# Mutating a minibinder against a phage tail terminator protein

The target was a phage tail terminator family protein from Paenibacillus.

Target sequence: MVVINDVKDSVVSTIATTFPTIEVYDERMEQGFNEPCFFVLMFPVAHTKQRDRRYIRSHSFDIHYFNNDNYTACHDMAEQLYSLMDLITMDGKLIRGEAMTHEIVDGVLHFNVRYDFHVLRERAPGDKMQNLYQEGRLK

Starting minibinder: DEKKLERKMFKSFMYFLKKRYKLLKDEGYDDDEIYKILSESFKRFLRLMGEEGREVFEEEASQ

Modelled complex:
């Protein structure tokens, strides 16, 4: 079973290896910030119940790119991210990015992508599903 | 301004939270679960931003 932090680590690693001169920050880092940089936010979107104990576990990412309010750089970066995030490697496997969109807001690029996993639930006790995001983030 | 980037990061994060609230509502989450998820994300964001980032949060929240 893929844990939430493994997906985030794969996204961060993909960006960092592609743009080795641009700092990548995520929620687990304690450091000063310099532009240009990426800020990677992960958010579990849904644990959508399908029929027959099938579930989709979605991991949504909002990748912020800061480059001194440079809109041209933001547009160029958006094009690169659409290509880069379409297919990434996690644990030696390829994962397709879905629902890719972007916005440029006040000189900051916001790039969104979702990675879905199909899972089978063996026993459904009828409880509220634990939010893997909360468990992985609280530790 | 030493906090210019932090202010932009805070504003960008708040924009993200507003959009995610709507998405979670559309996905069928109830209000209690949404508030729990968003508040945990916000606490983690503040921890990442450190003391100077918390000062920016206080300035932005007082407006």

The structures and binding effects described here, however plausible, were computed and not measured.

## Round 1: L23F

The first mutation enlarged L23, a residue on the binder's first helix with no consistent target contact. Predicted binding was essentially unchanged, and the starting design remained the best so far. F23 found no lasting partner either, so its ring apparently added nothing to the interface.

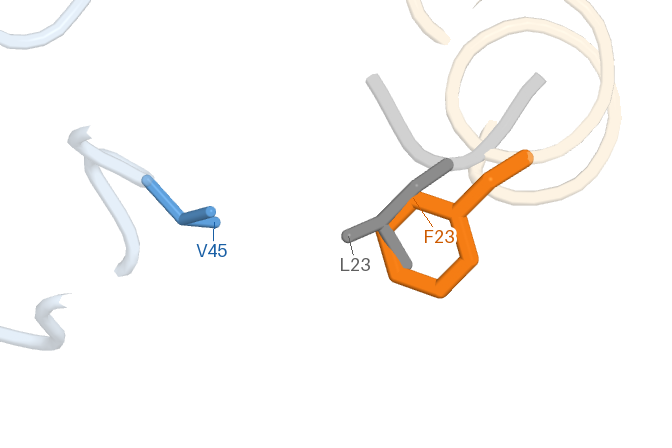
L23F is shown near target V45, with the old side chain in gray, the new one in orange and the target in blue. Each close-up shows one of several predicted models, with close polar atoms joined by dashes; the text follows the consensus of the predictions, so the two can differ.

## Round 2: K4H

Histidine replaced K4, which only grazed target D69 from the start of helix 1. The variant came out level in the prediction and was not kept. H4 was just as marginal a neighbor of D69. Contacts appeared elsewhere, including a salt bridge from binder R44 to target E27, but brought no clear advantage.

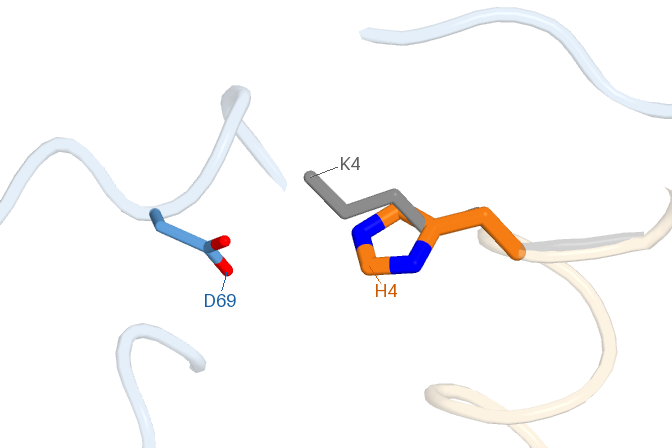
K4H is shown beside target D69.

## Round 3: R44D

R44D reversed a charge on helix 2, where the arginine had no regular partner on the target. The mutation was expected neither to help nor to hurt, and R44 stayed. The aspartate also failed to engage the target, which probably explains why the sign of the charge mattered so little.

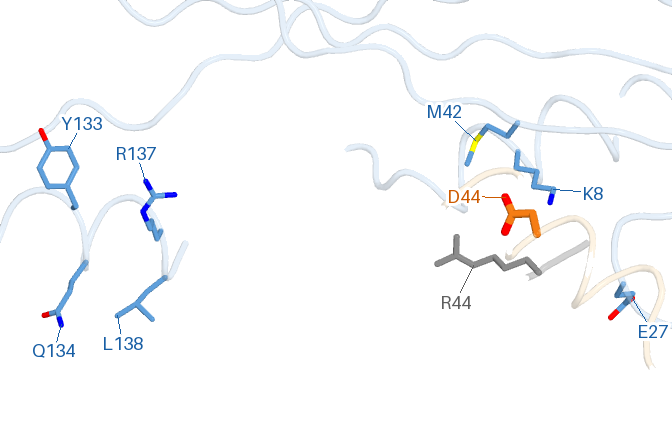
R44D is shown with target residues including E27, M42 and R137.

## Round 4: S12E

S12, a small helix 1 residue resting against target F66, became glutamate. Predicted binding was far weaker, and the mutation was discarded. The binder could no longer be placed reliably on the target, leaving no contacts to interpret. A longer, charged side chain may have been hard to fit beside the aromatic ring without losing its surrounding water.

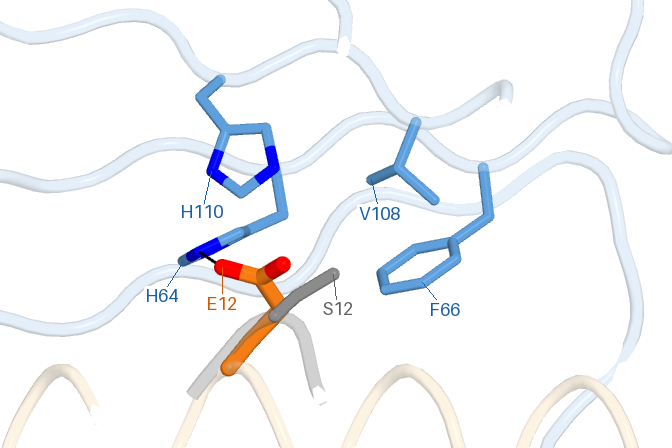
S12E is shown among target H64, F66, V108 and H110.

## Round 5: K8N

On helix 1, K8 lay against target F66 and formed a salt bridge with target D69. With asparagine in its place, the variant roughly matched the starting design in silico and was not adopted. N8 still touched F66 and hydrogen-bonded to D69, so it plausibly covered both of the lysine's roles.

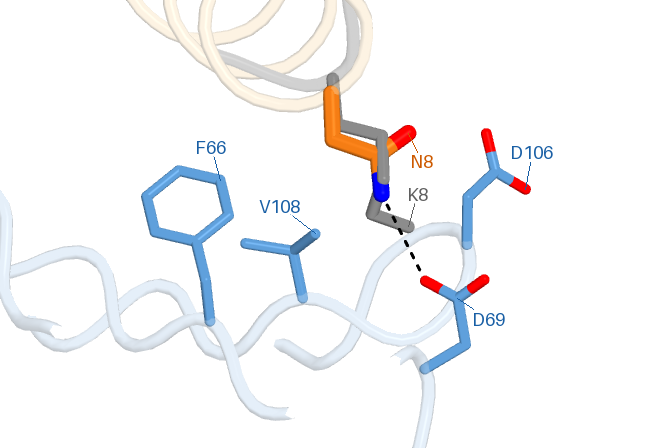
K8N is shown with target F66, D69, D106 and V108.

## Round 6: E6V

Valine was substituted for E6, a helix 1 residue that leaned on target F33. The prediction hardly moved, so the starting design stood. V6 kept the F33 contact, while binder E2 gained a hydrogen bond to the F33 backbone and binder R44 paired with target E27. Position 6 seemed to accept either a charged or a nonpolar side chain.

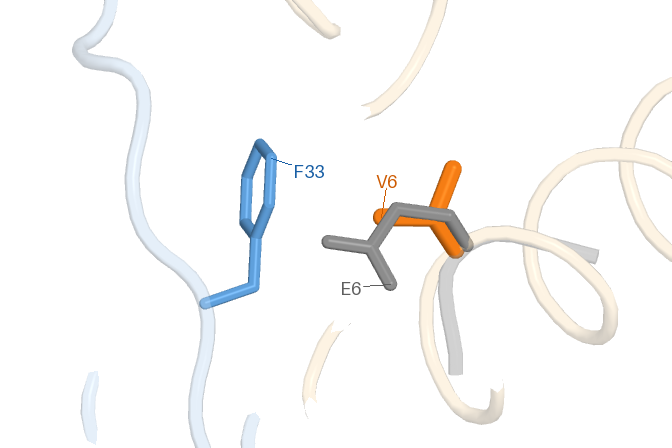
E6V is shown next to target F33.

## Round 7: S41R

S41 on helix 2, which only brushed target F43, was changed to arginine. The mutation was predicted to stabilize the complex, and this variant became the best design so far.

R41 formed a salt bridge with target E27 and a hydrogen bond to the backbone of target M42. Elsewhere, binder K19 gained a hydrogen bond to target N112, and binder L48 lost contact with target D26. Arginine's length and positive charge probably let it reach polar partners that serine could not.

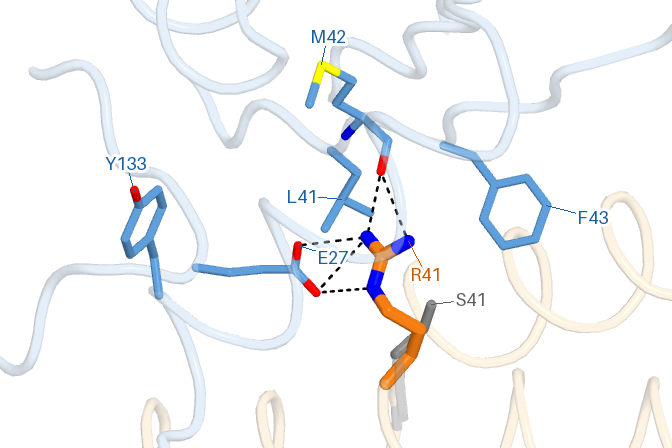
S41R is shown with target E27, L41, M42, F43 and Y133.

## Round 8: L5R

With S41R in place, arginine replaced L5, which nestled against target F33, N34, E35 and F66 from helix 1. The variant came out far behind in the prediction and was dropped. No dependable binding arrangement emerged for it. Although target E35 offered a negative charge nearby, the aromatic rings likely needed a hydrophobic partner.

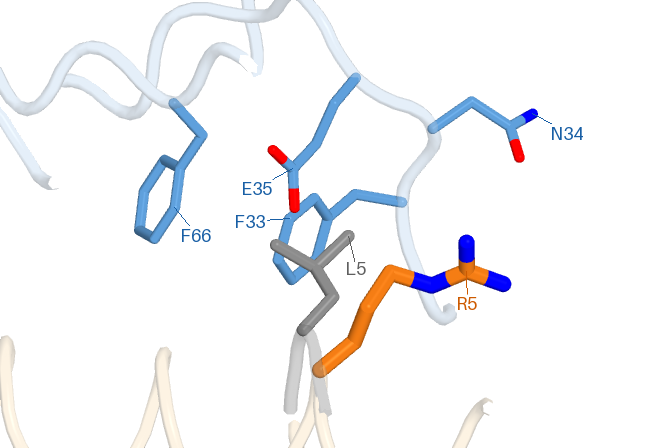
L5R is shown among target F33, N34, E35 and F66.

## Round 9: A61L

A61, on helix 3 and without a persistent target contact, became leucine. This variant underperformed the S41R design in silico, so alanine was retained.

L61 did not engage the target either, yet the binder shifted position. Binder K4 lost a salt bridge with target D69 and binder K8 lost contact with target V108, while new contacts included binder M9 against target M29. The effect appeared indirect, and the contacts did not reveal its cause.

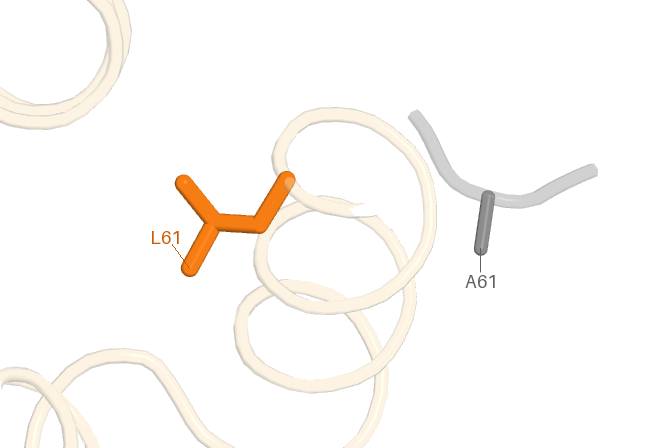
A61L is shown with the old binder laid onto the new pose and no target residue near enough to draw.

## Round 10: E27D/L48I

Two binder mutations came together. The binder's own E27, on helix 1, had no sustained target contact, whereas L48 on helix 2 sat against target E27, M29, F33 and F39. The pair came out ahead in the prediction, and both joined S41R in the best design so far.

D27 only skimmed target V45. I48 kept the contacts with target E27, M29 and F39 but not F33. Isoleucine's different branching may have fitted this patch better, or the shorter acid may have suited the end of helix 1. Neither mutation was tested alone, so neither could be credited.

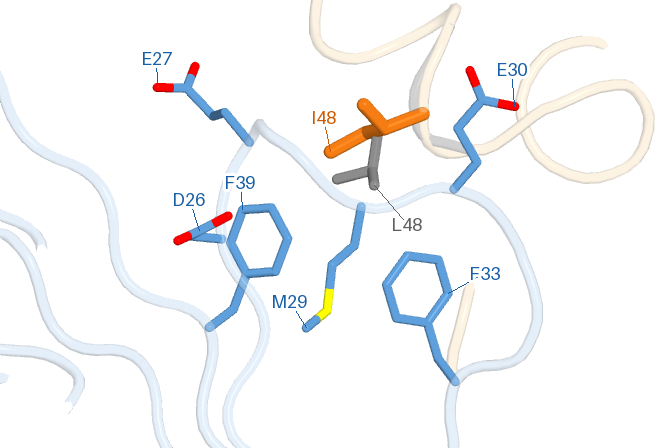
L48I is shown with target D26, E27, M29, E30, F33 and F39.

## Round 11: S12A

Alanine replaced S12, which by now touched both H64 and F66 on the target. Predicted binding stayed about the same, and serine was kept. A12 preserved those contacts, so the hydroxyl seemed dispensable. Taken with S12E, this suggested that the position needed a small, uncharged side chain.

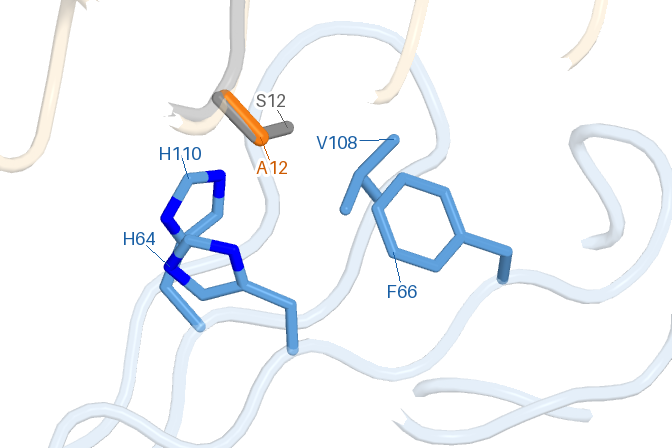
S12A is shown with target H64, F66, V108 and H110.

## Round 12: F16D

F16, in the middle of helix 1, covered target L41, F43 and D62. Changing it to aspartate was predicted to destabilize the complex severely, and the mutation was rejected.

D16 hydrogen-bonded to target H64 and H110, but it gave up the ring's packing and brought a negative charge close to target D62. Binder S12 also lost contact with target F66. The new hydrogen bonds probably could not offset charge repulsion and the loss of hydrophobic contact.

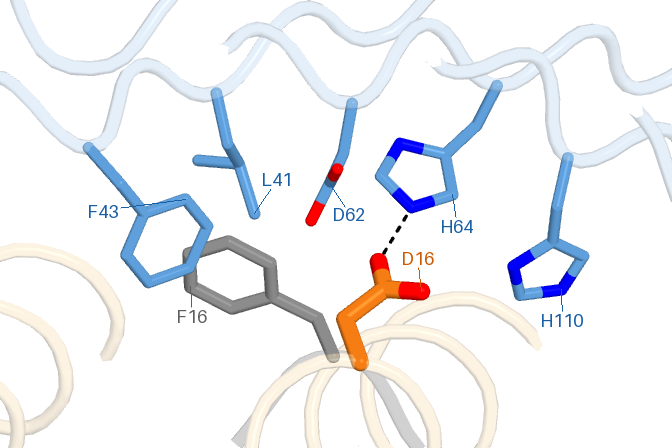
F16D is shown among target L41, F43, D62, H64 and H110.

## Round 13: M49I

M49 on helix 2, which rested on target F33, was exchanged for isoleucine. The variant finished about even with the best design so far in the prediction and was set aside. I49 scarcely reached F33, suggesting that close packing from this position contributed little.

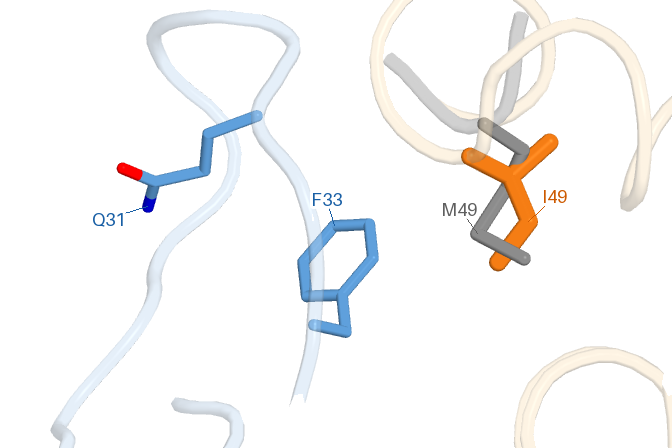
M49I is shown beside target Q31 and F33.

## Round 14: L5R

L5R was next made in the E27D/S41R/L48I design, where L5 still contacted target F33, N34, E35 and F66. It was expected to hurt binding greatly and was not carried forward. As in round 8, the binder's placement was too uncertain to read. The intervening mutations apparently had not made arginine any more acceptable here.

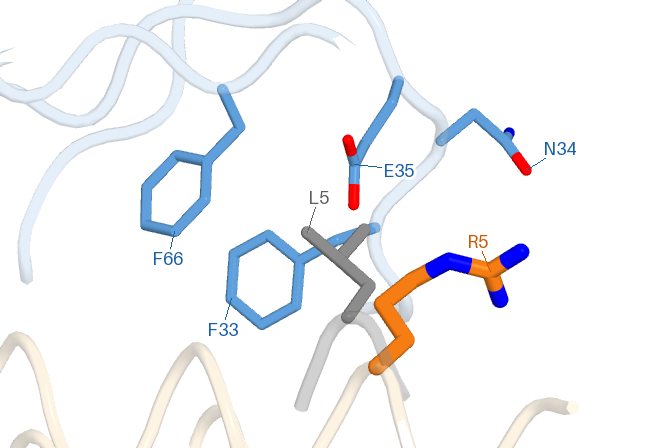
L5R is shown with target F33, N34, E35 and F66 around it.

## Round 15: L5Q

Glutamine, polar but uncharged, took the place of the same leucine against target F33, N34, E35 and F66. The variant underperformed by a wide margin in silico, and L5 stayed.

Q5 touched and hydrogen-bonded to target E35 but lost the leucine's other contacts, and binder M49 lost its contact with target F33. Since both arginine and glutamine fared poorly, the likely problem was the missing hydrophobic packing, more than charge alone.

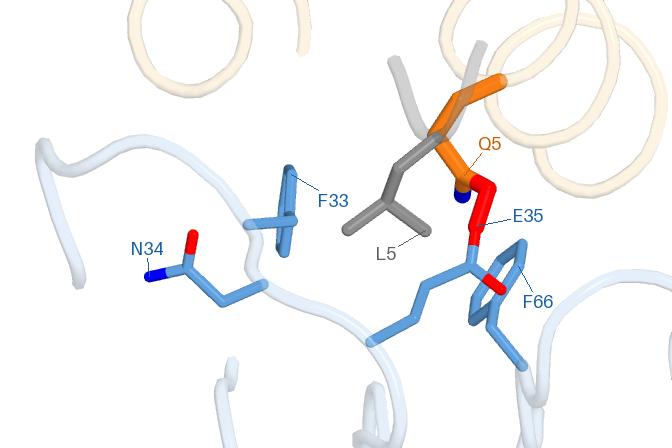
L5Q is shown near target F33, N34, E35 and F66.

## Round 16: R20L

Leucine replaced R20, a helix 1 residue that lay along target F43 and formed a salt bridge with target D62. Predicted binding was stronger, and the mutation was kept.

L20 gave up the salt bridge and settled against target F43 and P44. The packing around F43 rearranged, with binder K19 and L23 making contact as binder L24 and I37 lost it. Binder Y15 also parted from target V105. A compact hydrophobic residue probably suited this nonpolar patch well enough to outweigh the lost charge pair.

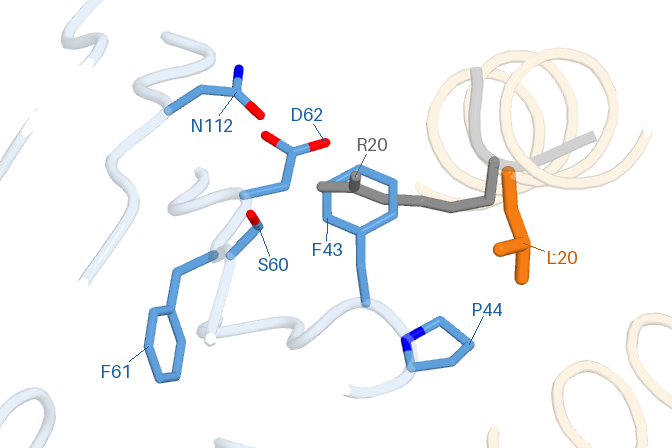
R20L is shown with target F43, P44, S60, F61, D62 and N112.

## The final design: R20L/E27D/S41R/L48I

The best design overall carried R20L/E27D/S41R/L48I, and it far outperformed the starting design in silico, with a confidently modelled interface.

Final sequence: DEKKLERKMFKSFMYFLKKLYKLLKDDGYDDDEIYKILSERFKRFLRIMGEEGREVFEEEASQ

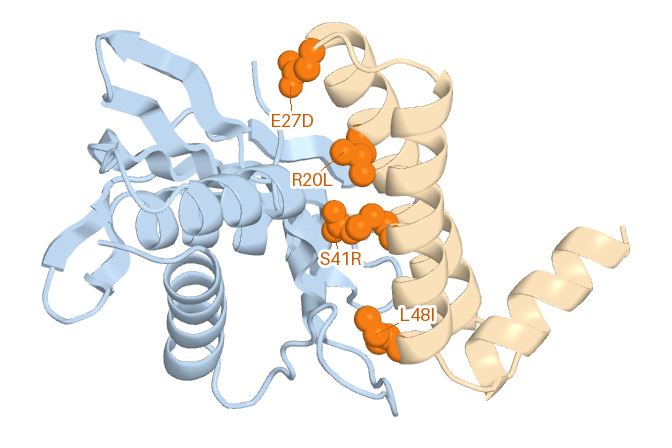
The final complex is shown with the target in pale blue, the binder in pale orange and the mutated side chains as orange spheres.

## What this target wants from a binder

The predictions favored a hydrophobic face along binder helix 1. In the final model, L5 and M9 met the target's aromatic patch around F33 and F66, while F13, F16, L20 and L23 lined the patch formed by target L41, F43 and P44. The clearest preferences were for leucine at position 5, phenylalanine over aspartate at 16, and leucine over arginine at 20. Between the patches, position 12 favored a small residue, serine or alanine, against target H64 and F66. Binder M9 and F13 were never varied, so their roles rested on modelled contacts alone.

Around this core, the modelled interface matched the target's acidic residues with basic ones. The best supported was binder R41, which reached target E27 and the M42 backbone from helix 2. Binder K4 and K8 paired with target D69, and binder K19 with target D62, although histidine at 4 and asparagine at 8 had done about as well as lysine. Binder I48, against target E27 and M29, and binder D27, salt-bridged to target R137 in the final model, were supported only as a pair.

The predictions disfavored polar or charged replacements for binder L5, glutamate at 12 and aspartate at 16, where the target's own D62 lay close by. They also disfavored leucine at 61, away from the interface. At positions 5 and 16, new hydrogen bonds did not rescue variants that had lost hydrophobic packing, so the favored pattern was to keep the target's aromatic patches covered and add charged partners at their edges.